A small helical binder for an ArsR family regulator

A tryptophan near the start of the target's chain lay at the heart of this binding site, its broad ring surrounded by binder side chains. The target was an ArsR family transcriptional regulator from Halapricum, possibly just one domain of it, and the binder was a three-helix miniprotein of 73 residues.

The target sequence was: MDQTATGGWALVADNDGAAALIGAVLELDPDHSYTRSELADAAGVPLKDLYLSDALDELAAIGLLESVQDAEEATYEIVGDSTVYERAAAFEDAVREQVDPERQSA

The starting binder was: SRPSVDEFVAFLESAAERAERDPSKVKNFRGSLIAAMLFAVAQGASDEELDELERRMLDLRDRVFRRLAEAAQ

All structures and binding effects here were model predictions, and none should be taken as an experimental finding.

That tryptophan, W9, met the binder's first and second helices. The second helix continued across a hydrophobic stretch of the target, including I22, I62 and V84, while the third lay along target R87, F91 and V95. Each variant was made from the best design so far, which I'll call the parent sequence, and compared with it. Substitutions were always in the binder.

We began with L to V at position 50, in the third helix, where leucine rested against target R87. What this did to predicted binding was essentially nothing, and the parent sequence stayed. The shorter valine only grazed R87, suggesting that the leucine contact contributed little.

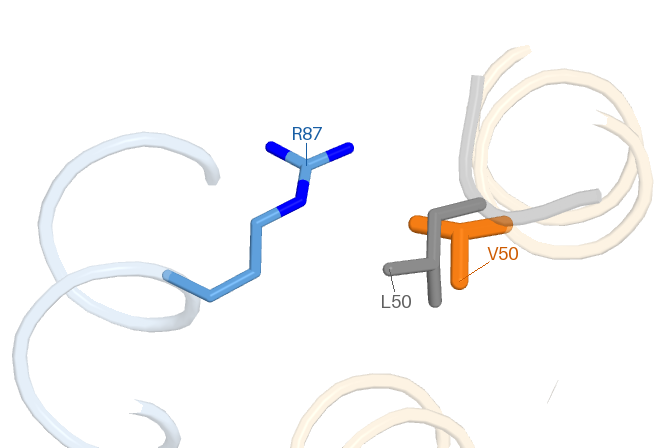
L to V at position 50 beside target R87, with the old side chain gray, the new one orange and target residues blue. Here and below, any dashes link polar atoms that lie close in one sampled model; some don't hold up in repeat predictions, and the text doesn't count them.

Next came M to F at position 37 with A to M at position 42, both in the second helix. The methionine had touched target R87 and F91, and the alanine target I62. For this pair, predicted binding was lower. No reliable binding arrangement emerged. Both substitutions added bulk, so crowding was plausible, though neither could be blamed individually.

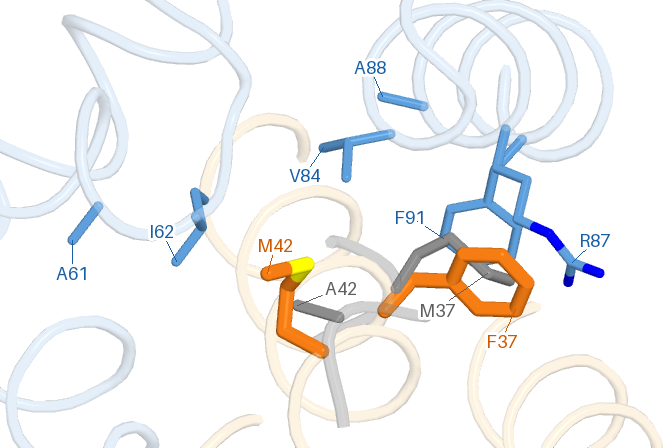
M to F at position 37 and A to M at position 42, near target I62, R87 and F91.

Q to G at position 43 removed a second-helix side chain that only brushed target T6. The prediction was that this likely favored complex formation, and it became the parent sequence. Glycine itself hardly reached target A5, but binder P3 now met W9 and binder A35 met I22, while some other packing was lost. Perhaps removing the side chain let the binder settle differently.

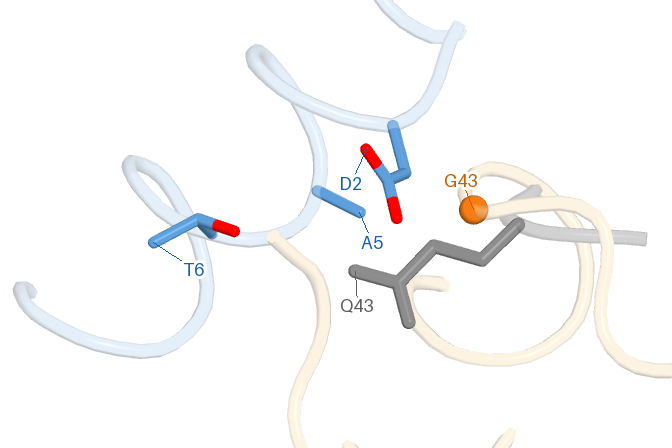
Q to G at position 43, near target D2, A5 and T6.

L to I at position 38 altered a second-helix residue nestled against target L64, V84 and A88. From the prediction, I'd call it neutral for binding, and leucine stayed. Isoleucine kept V84 and A88 but lost L64, so this hydrophobic patch apparently tolerated a change in branching.

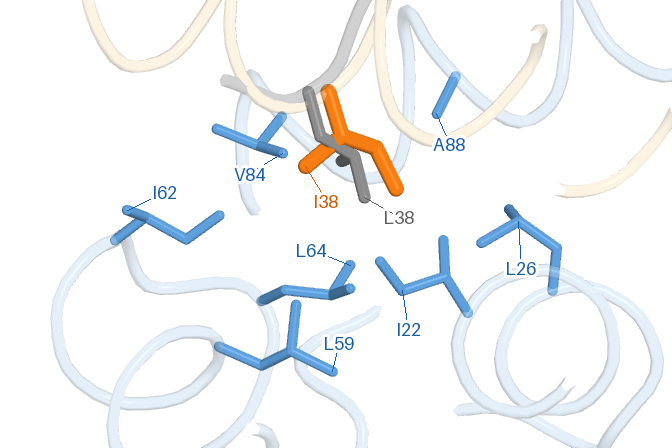
L to I at position 38, among target residues including L64, V84 and A88.

Then came N to V at position 28 and V to T at position 41, both in the second helix. The asparagine had lain against target D16, and the valine against target V84 and R87. What this variant did to predicted binding was improve it greatly, and both substitutions were carried forward. V28 still touched D16, and T41 now met T83 and V84. Elsewhere, binder R18 formed a salt bridge with D16, and binder L58 gained packing and a backbone hydrogen bond with Q98. Valine is less polar than asparagine, and threonine's hydroxyl may suit the neighborhood of T83, but the credit could not be divided.

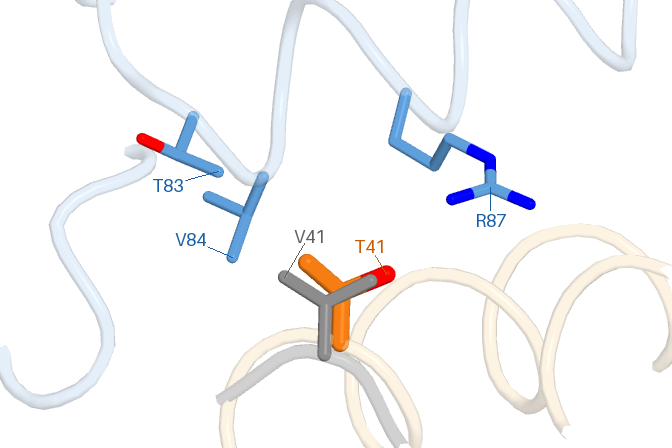
V to T at position 41, beside target T83, V84 and R87.

I to E at position 34 was paired with R to E at position 61. The isoleucine had sat against target I22, L26 and E92; the arginine, in the third helix, had touched target V95 and hydrogen-bonded to Q98. Predicted binding was far lower, and the complex had no dependable placement. A carboxylate at 34 would face hydrophobic residues and a like charge, a plausible penalty, although losing the arginine may also have mattered.

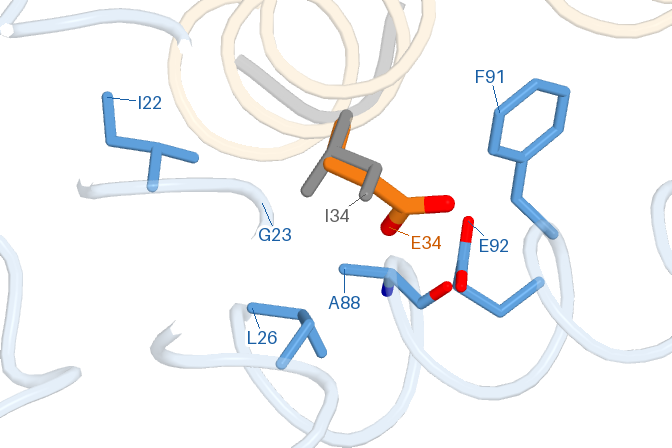
I to E at position 34, overlaid on the parent sequence's pose, near target I22, L26 and E92.

V to H at position 28 came with A to L at position 69. The valine had touched target D16, while the alanine, late in the third helix, had no lasting target contact. The pair likely disfavored complex formation in the model. Histidine reached D16 and A19, leucine still found no steady partner, and binder L58 lost its hydrogen bond to Q98. The larger residue at 28 may have shifted the binder, though its effect was not isolated.

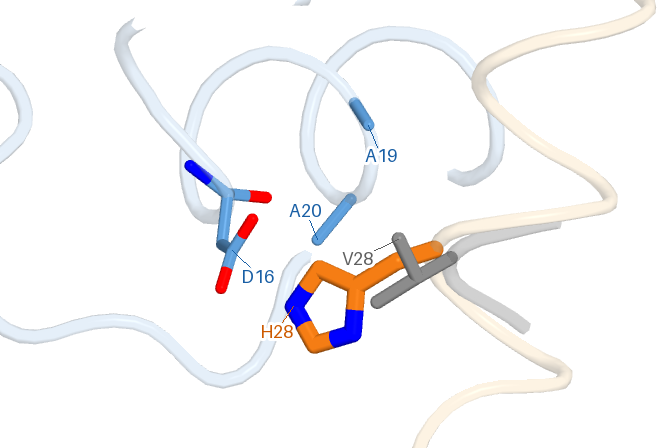
V to H at position 28, near target D16, A19 and A20.

Another variant combined M to Y at position 37 with F to L at position 39. The methionine had lain on target R87 and F91, and the phenylalanine on target G8, W9 and I62. I'd call this a heavy loser for predicted binding. The model could not place the binder with confidence. Both aromatic replacements at 37 had now accompanied that result, hinting that methionine's flexibility mattered, but removing the ring beside W9 could also have been costly.

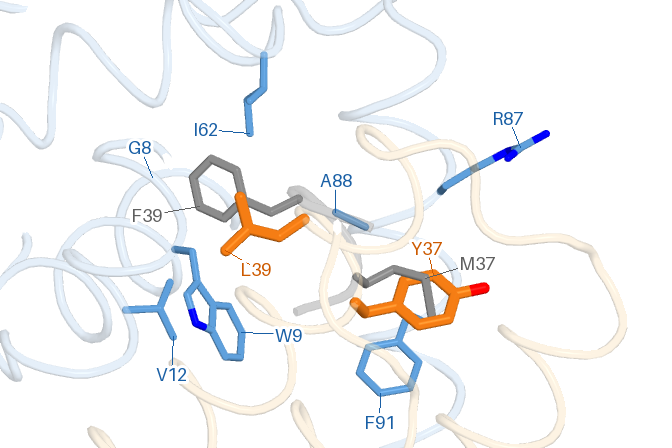
M to Y at position 37 and F to L at position 39, near target W9, I62, R87 and F91.

A to T at position 35 was tried with F to D at position 65. The second-helix alanine had fitted against target W9, V12 and I22; the third-helix phenylalanine had no consistent target contact. Their effect on predicted binding was to reduce it. Threonine touched V12, A13 and I22 but not W9, the aspartate stayed unengaged, and the salt bridges from binder R18 and K25 to target D16 disappeared. A branched side chain may have been too much for this tight spot, or the aspartate may have unsettled its helix.

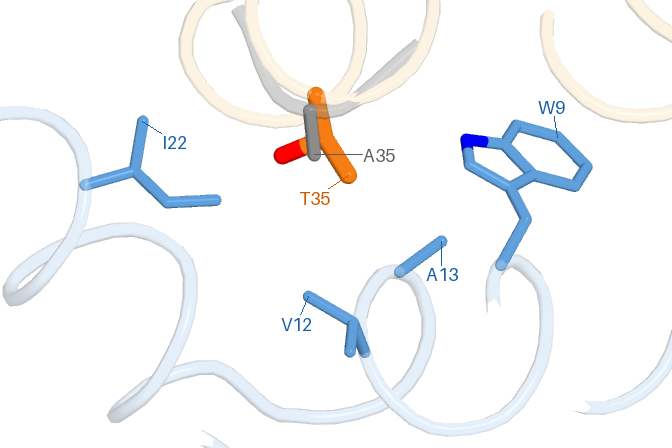
A to T at position 35, among target W9, V12, A13 and I22.

L to A at position 33 shortened a second-helix side chain touching target F91. Predicted binding was steady, and the parent sequence was retained. Alanine still reached F91, so the rest of the leucine seemed dispensable.

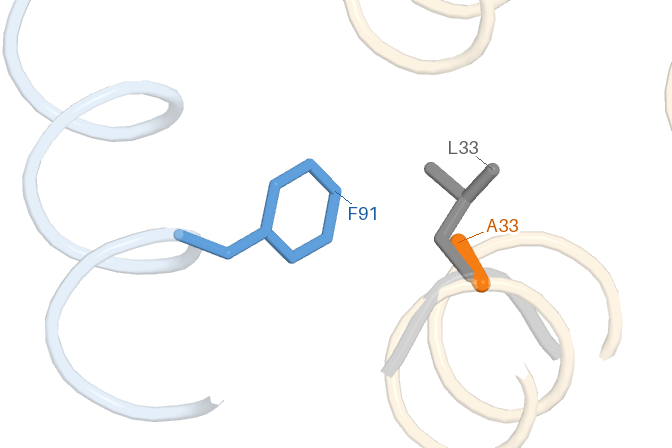
L to A at position 33, beside target F91.

D to E at position 47 came with R to H at position 61, both in the third helix. The aspartate had no stable target contact, while the arginine touched target V95 and hydrogen-bonded to Q98. By prediction, this likely favored complex formation, and it became the parent sequence. Histidine kept both interactions, E47 remained without a steady partner, and binder K27 gained contact with target A20. A compact ring might make the same contacts with less loss of freedom, or glutamate might better support the helix; the contacts did not settle it.

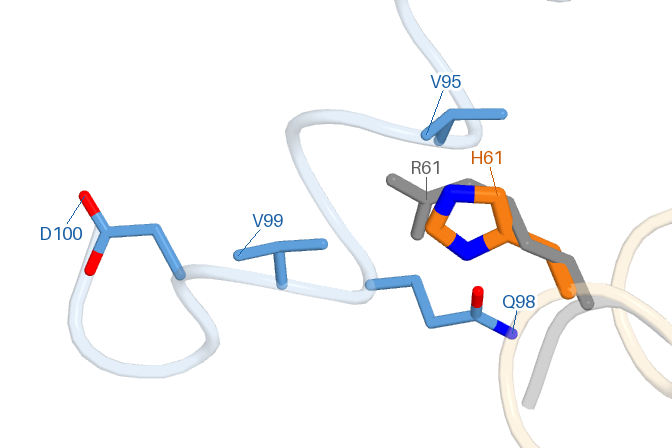
R to H at position 61, near target V95, Q98, V99 and D100.

Along the same helix, we had D to E at position 51 and L to Q at position 58. The aspartate had formed a salt bridge with target R87. The leucine had spanned target F91, A94, V95 and Q98, with a backbone hydrogen bond to Q98. I'd call the pair a predicted loser for binding. Glutamate scarcely reached R87, despite keeping the charge, and glutamine retained only F91. Either the lost salt bridge or the lost hydrophobic cover could have explained it.

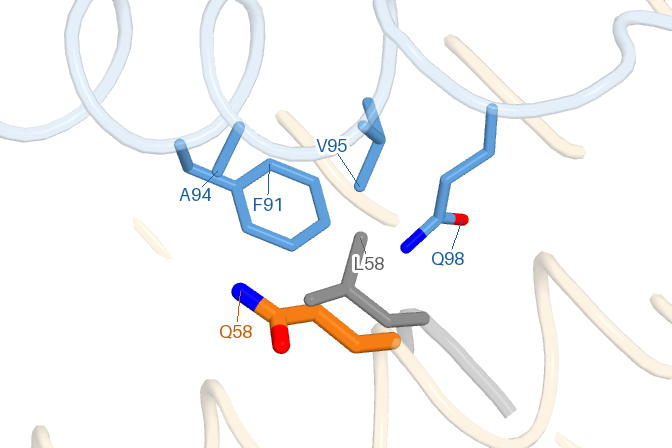
L to Q at position 58, beside target F91, A94, V95 and Q98.

F to W at position 11 enlarged a first-helix ring resting on target W9 and A13. What it did to predicted binding was reduce it. Tryptophan kept both contacts, but binder F39 lost touch with target I22. Here the cost belonged to a single substitution, and I suspect the larger ring disturbed neighboring packing.

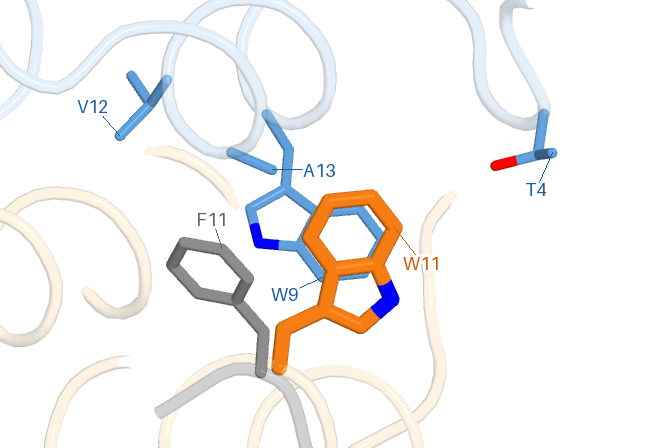
F to W at position 11, near target T4, W9, V12 and A13.

L to S at position 58 was combined with D to F at position 62. The leucine had covered the target patch from F91 to Q98, which the neighboring aspartate only skimmed at Q98. For this variant, predicted binding was lower. Serine made only glancing contacts, and phenylalanine came no closer to engaging Q98. Both polar replacements at 58 had thinned its packing, suggesting a need for a sizable hydrophobic side chain, though neither was tested alone.

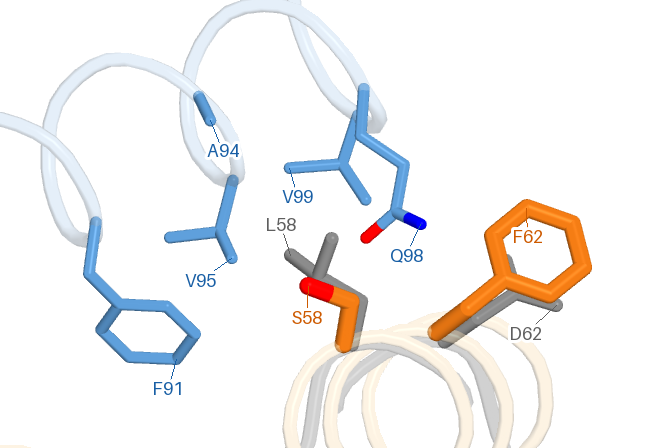
L to S at position 58 and D to F at position 62, near target F91, V95 and Q98.

L to K at position 12 went with H to W at position 61. The first-helix leucine had touched target W9, and the histidine had touched target V95 and hydrogen-bonded to Q98. In the model, this likely disfavored complex formation, and strongly. Lysine still met W9; tryptophan reached V95 and V99 but lost the hydrogen bond. Binder A35 and F39 also lost I22. A charge in the hydrophobic cluster, an oversized ring at 61, or both may have been responsible.

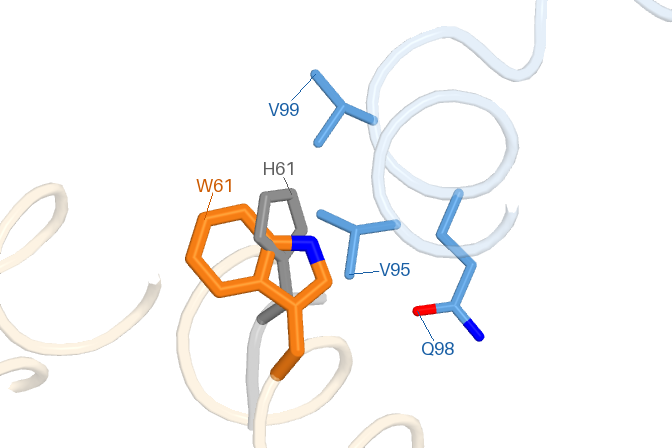
H to W at position 61, beside target V95, Q98 and V99.

K to E at position 25 reversed the charge of a second-helix residue that formed a salt bridge with target D16. I'd call it neutral for predicted binding, and lysine stayed. The glutamate sat near the like charge of D16 without evident cost, perhaps because surrounding water screened the pair.

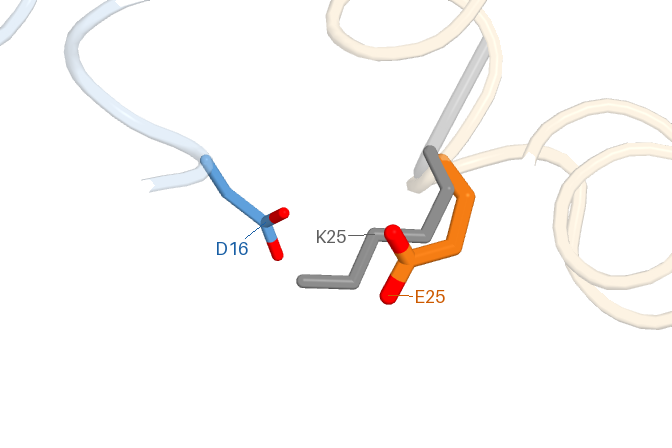
K to E at position 25, beside target D16.

S to E at position 1 was paired with D to L at position 62. The serine, in the binder's opening loop, had brushed target Q3, T4 and T6, and the aspartate had brushed target Q98. What the pair did to predicted binding was reduce it. E1 gained a backbone hydrogen bond with T6, while leucine remained marginal at Q98. These contacts did not explain the decline.

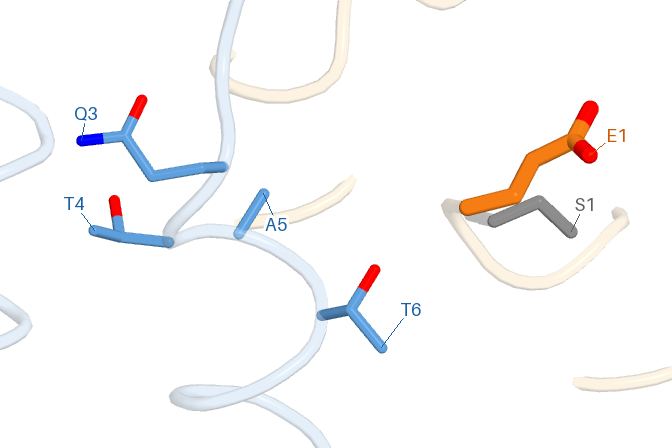
S to E at position 1, near target Q3, T4, A5 and T6.

V to M at position 28 came with D to H at position 62, replacing residues that touched target D16 and grazed target Q98, respectively. Predicted binding was lower. Methionine kept D16 and histidine gained a backbone hydrogen bond with Q98, but binder R18 lost its salt bridge to D16 and binder K27 left A20. As with histidine earlier, extra size at 28 may have been unhelpful. However, every variant replacing D62 also fared worse, so the cause remained ambiguous.

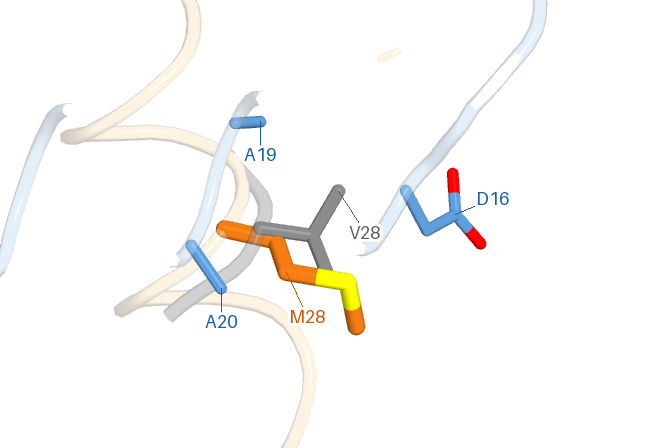
V to M at position 28, near target D16, A19 and A20.

The best design overall therefore carried N to V at position 28, V to T at 41, Q to G at 43, D to E at 47 and R to H at 61. Its predicted binding was far better than the start's, with a confidently modelled interface.

Its sequence was: SRPSVDEFVAFLESAAERAERDPSKVKVFRGSLIAAMLFATAGGASEEELDELERRMLDLHDRVFRRLAEAAQ

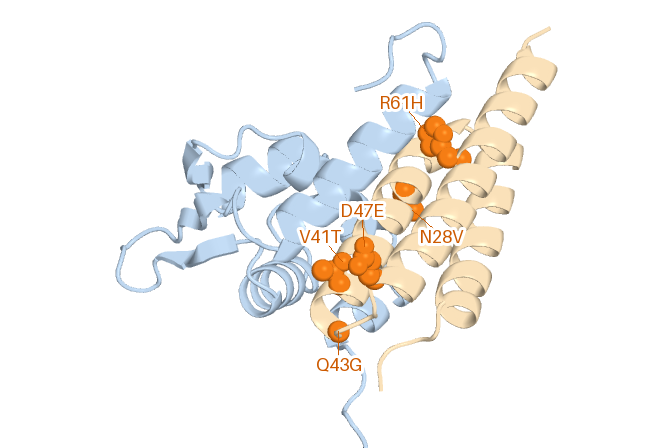
The final complex, with the target pale blue, the binder pale orange and side chains differing from the start as orange spheres.

So what did this target want? The predictions favored a close hydrophobic fit around target W9, supplied by binder F8, F11, L12 and F39 with small alanines at 35 and 36. They favored I34 against target I22 and L26, leucine or isoleucine at 38 against V84 and A88, flexible M37 beside F91, and L58 across F91 and V95. Around that core, they favored compact V28, T41 and A42, glycine at 43, binder D51 and E54 paired with target R87, binder R18 paired with target D16, and H61 hydrogen-bonding to target Q98. Positions 25, 33 and 50 tolerated the substitutions tried.

The predictions argued against tryptophan at 11 and, less certainly because those substitutions came in pairs, against charge at 12 or 34, extra bulk at 28, 35, 37 or 42, a smaller residue at 39, polar residues at 58, glutamate or tryptophan at 61, and replacing D62.